Engineer: The starting design is a nanobody against a pyrin domain-containing protein from Poeciliinae.

Target: VGISGEEGREELLLDSLEQLNRDEFQTFKWYLQQHELEGHRSIPTSYLEQAERTKTVSKMIENYTEDVAVTVAVTILKKQQRNDLAQKLSNAHPGDYAIT

Nanobody: QVQLQESGGGLVQAGGSLRLSCAASGSTSNIRRTGWYRQAPGKEREFVATITSRGGTNYADSVKGRFTISRDNAKNTVYLQMNSLKPEDTAVYYCAVVKRSPTSSYELNRYWGQGTQVTVSS

Computed backbone of the complex, before any changes:
């Protein structure tokens, strides 16, 4: 399908989470487990409890799919006042540059 | 599975330069990114820089303009060029790779090296 060979969303998400320090990352996970989105279940707390940044990215994509996971991450980054990272992630969506 | 060997650490005067190397061996397929992290005594490990398999780079604000990450694919080696070093750069520097799981296209795993000491004296 379109999954193999594509690095876009998981790499973008991981870039964003790498910029968070330990406390900010724990806050990100706290918002993530409480995030409500129509048509999607929340990620169970047990999936995130001991998750490092890589596993967290994996669970977001598994739960939300690639595009929605990016949108969720942008929303959470804004809630924790990391608008710099939210904007960077939003601007870096793959595919947009190929149209212009 | 994958083995990481850091080298290039040492003692340097403020304003000086060092180049760290992270050589990967063993199971090196599916590496999506390599990163450098550092931990000063009494502090949490912090992100320094990453380079993805496609060549994209990302840096912590504290090192932008002074540090450069690069890759030599022929040697399976990633470098961190550290210029204009400051005493606050003193830390153990760790290399880590992120690999994609062979059983899931979205599952990512991180593997750490053992670290190399960088000490910057004033």
């Amino acid at each position: 399908v379109g999954i193999s060979g594509e690095e876009g969303r998981e790499e973008l998400l991981l870039d964003s989470l790498e910029q968070l320090n330990r406390d900010e990352f724990q806050t990100f996970k706290w918002y993530l487990q409480q995030h409500e989105l129509e048509g999607h279940r929340s990620i169970p707390t047990s999936y995130l409890e001991q998750a490092e940044r890589t596993k967290t990215v994996s669970k977001m994509i598994e739960n939300y799919t690639e595009d929605v996971a990016v949108t969720v991450a942008v929303t959470i980054l804004k809630k924790q006042q990391r608008n710099d990272l939210a904007q960077k992630l939003s601007n870096a969506h793959p595919g947009d540059y190929a149209i212009t | 599975q994958v083995q990481l060997q850091e080298s290039g650490g040492g003692l340097v005067q403020a304003g000086g330069s060092l180049r760290l190397s992270c050589a990967a061996s063993g199971s090196t397929s599916n590496i999506r990114r390599t990163g450098w992290y550092r931990q000063a005594p009494g502090k949490e490990r912090e992100f320094v820089a990453t380079i993805t398999s496609r060549g994209g780079t990302n840096y912590a604000d504290s090192v932008k303009g002074r540090f450069t990450i690069s890759r030599d694919n022929a040697k399976n080696t990633v470098y961190l060029q550290m210029n204009s070093l400051k005493p606050e750069d003193t830390a153990v520097y760790y290399c880590a790779v992120v690999k994609r799981s062979p059983t899931s296209s979205y599952e990512l795993n991180r593997y750490w090296g053992q670290g190399t000491q960088v000490t910057v004296s004033s």

How does it sit?

Analyst: Structures and binding effects alike are computer predictions, not measurements. Numbering is sequential along each chain, with no antibody scheme.

The nanobody covers an acidic, mostly helical surface. In CDR1, Arg32 forms a salt bridge with target Glu11, and Arg33 with Glu11 and Asp15. In CDR3, Arg100 pairs with target Glu10 and Arg110 with Glu18, while Tyr106 and Leu108 lie near target Ser58. CDR2 hydrogen-bonds to target Gln19, and framework Tyr37 and Phe47 rest against Glu18.

Engineer: What does S104I do in CDR3?

Analyst: Predicted affinity increases. Neither serine nor isoleucine touches the target steadily, and the contacts don't clearly explain the gain, though binder Arg100 adds a salt bridge to target Glu11. This variant becomes the current lead.

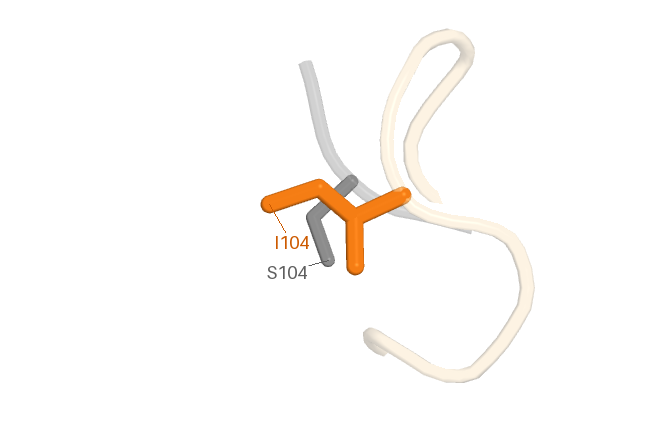
S104I, with the old side chain gray and the new orange; target residues, blue in these close-ups, are too distant to appear. Only one of the repeated predictions is pictured each time, with dashes for its possible hydrogen bonds; the discussion ignores those that don't recur across predictions.

Engineer: And R54G, in CDR2?

Analyst: It is predicted to be neutral. The arginine rests against target Gly5, while glycine makes no lasting contact, so that touch seems dispensable. The current lead stands.

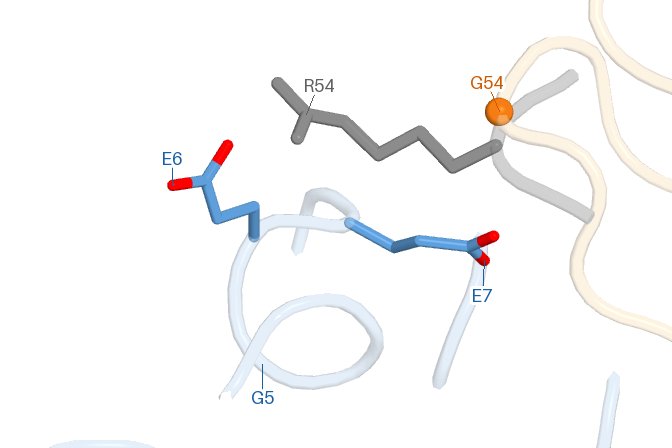
R54G beside target Gly5, Glu6 and Glu7.

Engineer: How does L108K fare in CDR3?

Analyst: Predicted affinity decreases sharply, and the substitution is dropped. Leucine packs against target Glu10 and Thr54, and its backbone hydrogen-bonds to Ser58. With lysine, no reliable binding arrangement emerges, so the cause is uncertain. A charged group may be poorly tolerated in this packed spot, even on an acidic target.

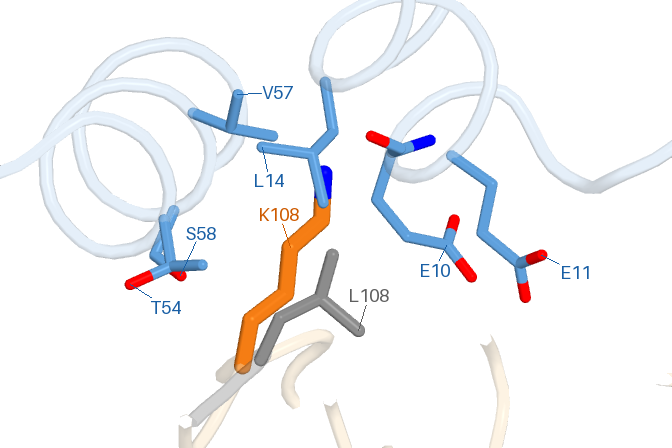
L108K laid onto the earlier design's pose, with target Glu10, Glu11, Leu14, Thr54, Val57 and Ser58.

Engineer: What about T50N in CDR2?

Analyst: That is predicted to be beneficial. Threonine has no steady partner, whereas asparagine just reaches target Asp15. Its amide could suit the carboxylate, but so faint a contact is only a tentative explanation. Asn50 joins Ile104 in the current lead.

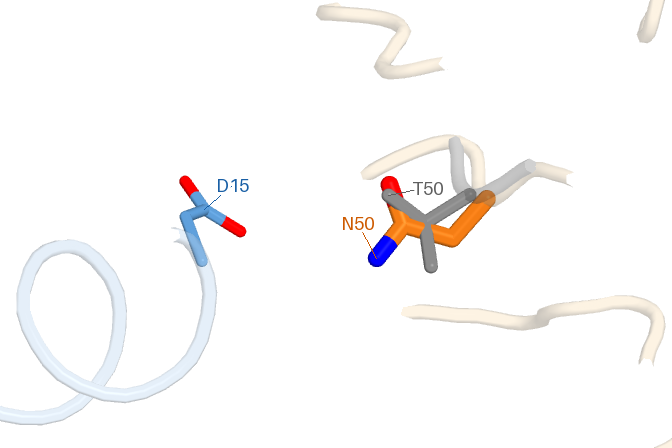
T50N beside target Asp15.

Engineer: The next round is R54N.

Analyst: Predicted affinity is essentially unchanged. Arginine, now against target Glu6, gives way to an asparagine that touches Gly5 and hydrogen-bonds to its backbone. As with glycine, contacts with this target loop seem to matter little. Arg54 stays.

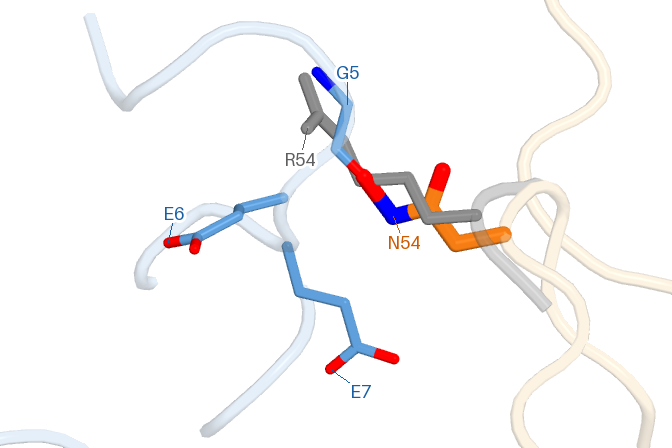
R54N near target Gly5, Glu6 and Glu7.

Engineer: What happens with R32Y in CDR1?

Analyst: It is predicted to be strongly deleterious. Tyrosine keeps the packing against target Glu11 but cannot form arginine's salt bridge. Neighboring binder Arg33 also loses its bridges to target Glu7 and Glu11, so the damage appears to spread. Arg32 is retained.

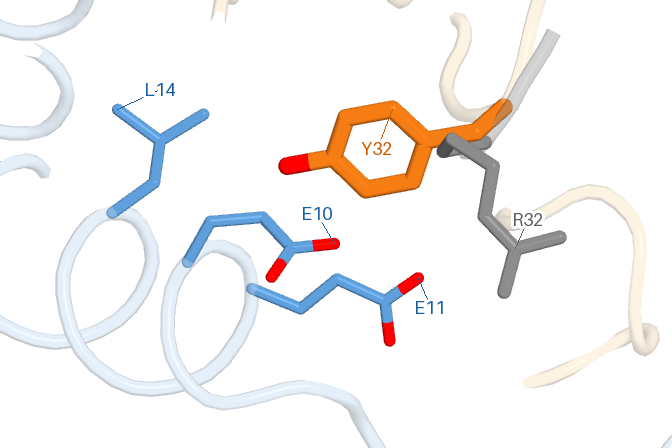
R32Y with target Glu10, Glu11 and Leu14.

Engineer: And R110L, in CDR3?

Analyst: Predicted affinity decreases steeply, so the current lead holds. Arginine bridges to target Glu18 and leans on Thr54; leucine only grazes target Glu52 and Thr54. The nanobody shifts, and framework Tyr37 loses its hydrogen bond to Glu18. That acid probably needs a positive partner here.

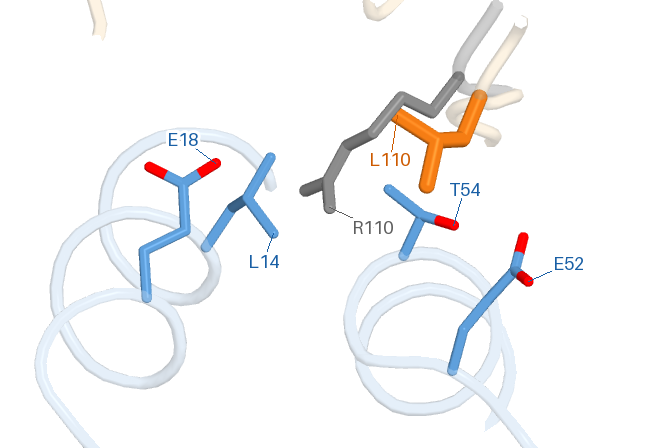
R110L among target Leu14, Glu18, Glu52 and Thr54.

Engineer: How does a polar residue do there, with R110N?

Analyst: This too is predicted to be highly deleterious, and is set aside. Asparagine packs against target Thr54 and hydrogen-bonds to it, but the Glu18 bridge is gone. In both variants binder Arg33 and Asn50 pick up Glu18, apparently without making up for Arg110.

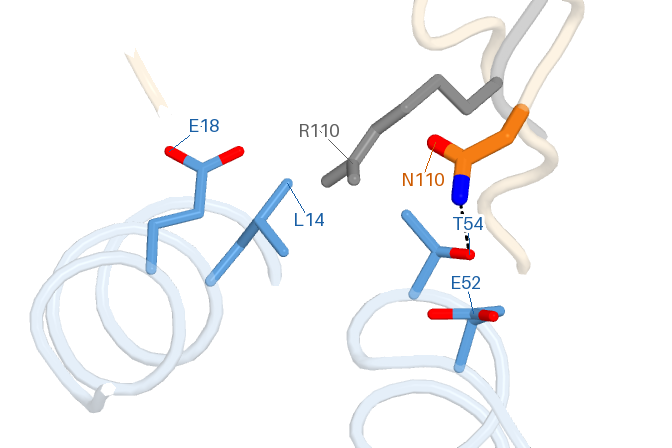
R110N among target Leu14, Glu18, Glu52 and Thr54.

Engineer: What does R33N do in CDR1?

Analyst: It brings a large decrease in predicted affinity. Arginine forms salt bridges with target Glu7, Glu11 and Asp15, while asparagine merely brushes Glu11, Leu14 and Asp15, and the pose moves. A short, neutral side chain seems unable to hold this acidic cluster together. Arg33 remains.

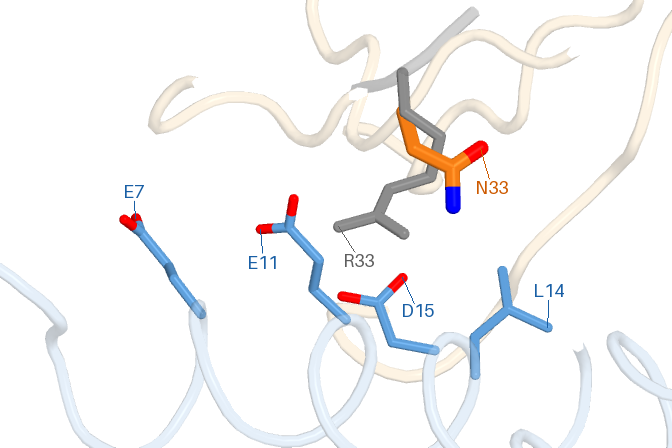
R33N with target Glu7, Glu11, Leu14 and Asp15.

Engineer: And S105P, in CDR3?

Analyst: Proline is predicted to be severely deleterious and is not kept. Serine only skims target Glu10, and proline has no steady contact. Yet the nanobody repositions, with its Val98 losing packing against target Leu14 and its Tyr106 against Ser58. Proline's constrained backbone may distort the loop.

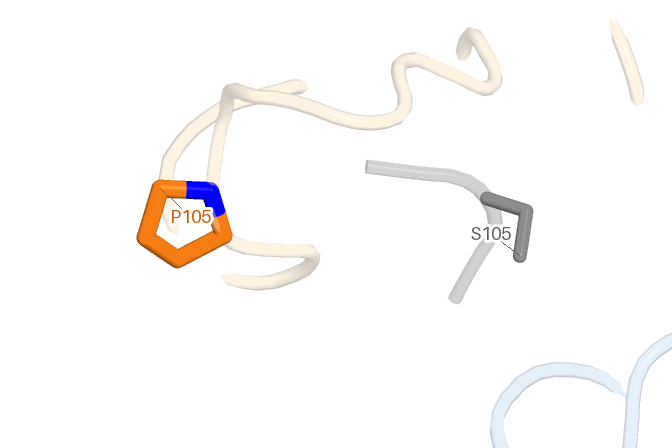
S105P, with the old binder laid onto the new pose and no target residue close enough to draw.

Engineer: What about R32H?

Analyst: Predicted affinity decreases greatly, leaving the current lead in place. Histidine packs against target Glu11 and hydrogen-bonds to it, but the salt bridge disappears, as do binder Arg33's bridges to Glu7 and Glu11. Histidine is mostly uncharged at neutral pH, so this result and tyrosine's both suggest a need for charge.

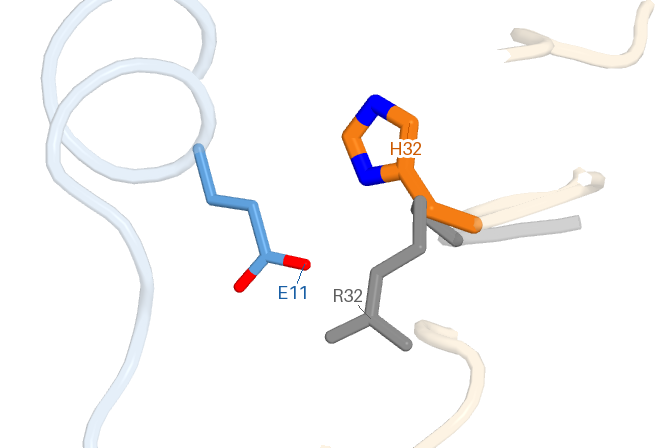
R32H beside target Glu11.

Engineer: And histidine one position along, R33H?

Analyst: The substitution is predicted to be very deleterious and is discarded. The ring lies against target Glu11, Leu14 and Asp15 without any of arginine's salt bridges. The pose shifts, and binder Arg100 loses Glu11, as it does with R33N. Packing alone seems a poor replacement.

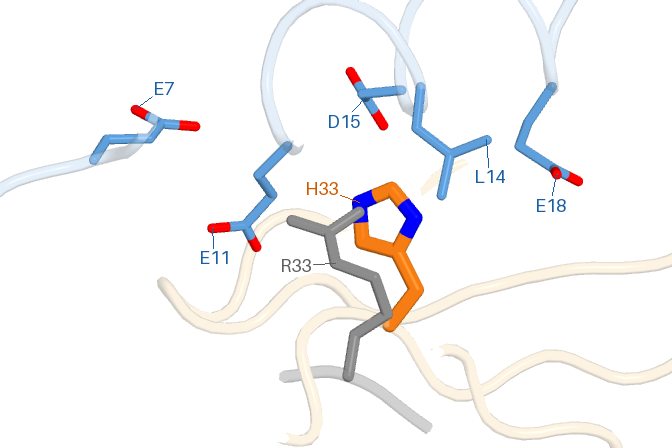
R33H with target Glu7, Glu11, Leu14, Asp15 and Glu18.

Engineer: What does T52G do in CDR2?

Analyst: Predicted affinity increases. Threonine packs against target Glu7 and hydrogen-bonds to it, while glycine hardly reaches it. However, binder Asn50 gains a hydrogen bond to target Asp15, and binder Asn58 gains packing on Asp15 and a hydrogen bond to Gln19, though binder Tyr59 loses its backbone bond to Gln19. Removing the side chain may let CDR2 settle more favorably. The current lead now carries Ile104, Asn50 and Gly52.

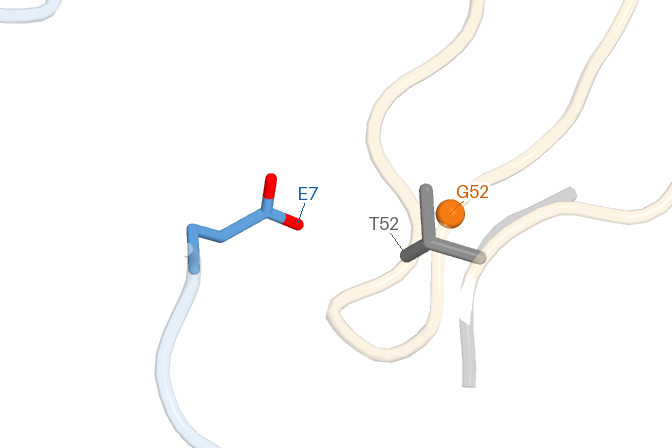
T52G beside target Glu7.

Engineer: How does R33V fare?

Analyst: Predicted affinity decreases drastically. Valine keeps the packing against target Glu11 but gives up the bridges to Glu7 and Asp15, and the nanobody shifts again. Amide, ring and hydrocarbon all fall short here, which points to arginine's charge and reach. Arg33 stays.

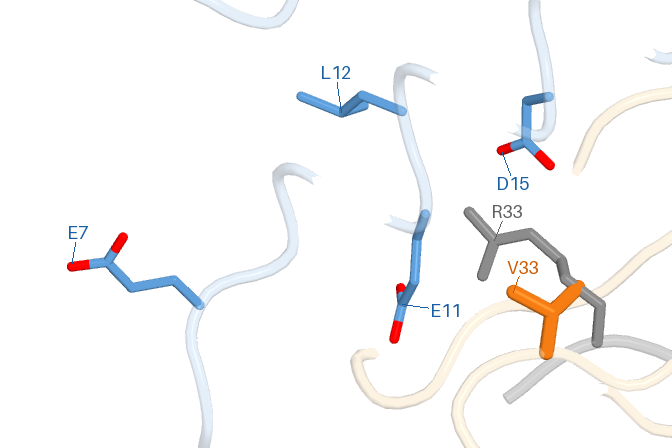
R33V with target Glu7, Glu11, Leu12 and Asp15.

Engineer: And N58S, in CDR2?

Analyst: It is predicted to be deleterious, though less severely. Like asparagine, serine hydrogen-bonds to target Asp15, Gln19 and Lys88, but it no longer packs against Asp15. Binder Arg100 also loses its bridge to target Glu11, and binder Leu108 its contact with Leu14. Asparagine probably fills the space better and is kept.

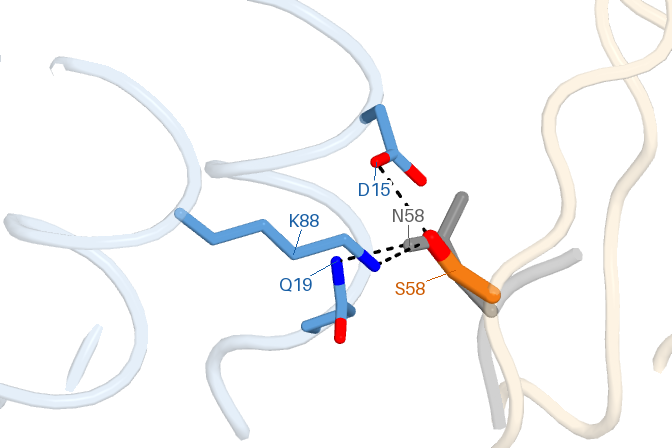
N58S with target Asp15, Gln19 and Lys88.

Engineer: What happens with N50Y?

Analyst: There is a major decrease in predicted affinity, so Asn50 remains. Tyrosine preserves the hydrogen bond to target Asp15 and adds packing, but the pose changes, and binder Asn58 loses its hold on Asp15 and its packing against Gln19. The bulky ring likely crowds out that neighbor.

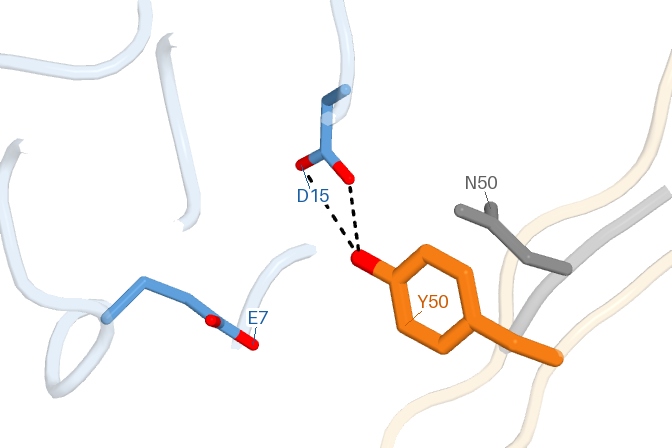
N50Y near target Glu7 and Asp15.

Engineer: What about S29I in CDR1?

Analyst: It is predicted to be neutral. Neither residue engages the target steadily, so the added hydrophobic surface presumably has nothing to cover. The current lead is unchanged.

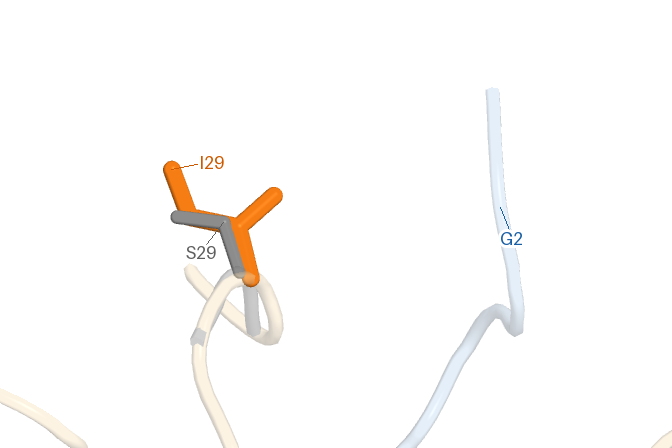
S29I near target Gly2.

Engineer: And S53T, in CDR2?

Analyst: Predicted affinity stays about level. Serine grazes target Glu7, and threonine grazes both Gly5 and Glu7. The extra methyl group seems to add little, and Ser53 is retained.

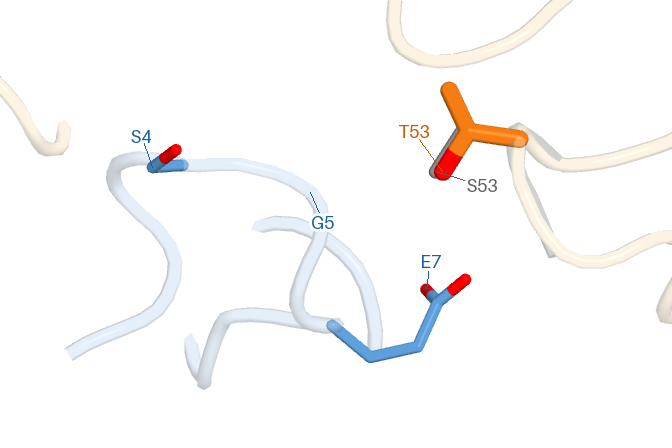
S53T near target Ser4, Gly5 and Glu7.

Engineer: Which design comes out best overall?

Analyst: The one combining S104I, T50N and T52G. Its predicted affinity is far above the starting design's, and its interface is modelled with confidence.

Sequence: QVQLQESGGGLVQAGGSLRLSCAASGSTSNIRRTGWYRQAPGKEREFVANIGSRGGTNYADSVKGRFTISRDNAKNTVYLQMNSLKPEDTAVYYCAVVKRSPTISYELNRYWGQGTQVTVSS

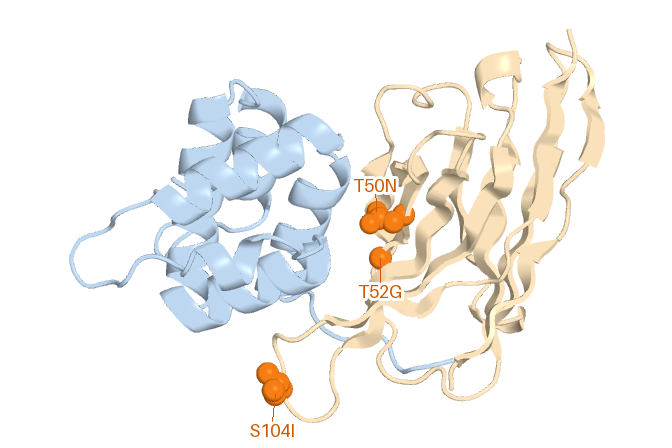
The final complex, with the target pale blue, the nanobody pale orange and side chains that differ from the start as orange spheres.

Engineer: So what does this target want from a binder?

Analyst: Above all, the predictions favor well-placed arginines: binder Arg32 against target Glu11, Arg33 against Glu7 and Asp15, and Arg110 against Glu18. Binder Arg100 with target Glu10 and Glu11, and the framework contacts around Glu18, Gln19 and Arg22, also belong to the interface but are untested by substitution.

In CDR2 they favor asparagines at 50 and 58, facing target Asp15, and glycine at 52. In CDR3 they favor leucine at 108, packed against target Glu10, Glu11, Leu14 and Thr54, and isoleucine at 104, for reasons that remain unclear. Binder positions 29, 53 and 54 tolerate the changes tried.

The predictions argue against lysine at 108, proline at 105, a bulky ring at 50 and serine at 58. They also argue against uncharged replacements at 32, 33 or 110, even ones that still pack against the target or hydrogen-bond to it.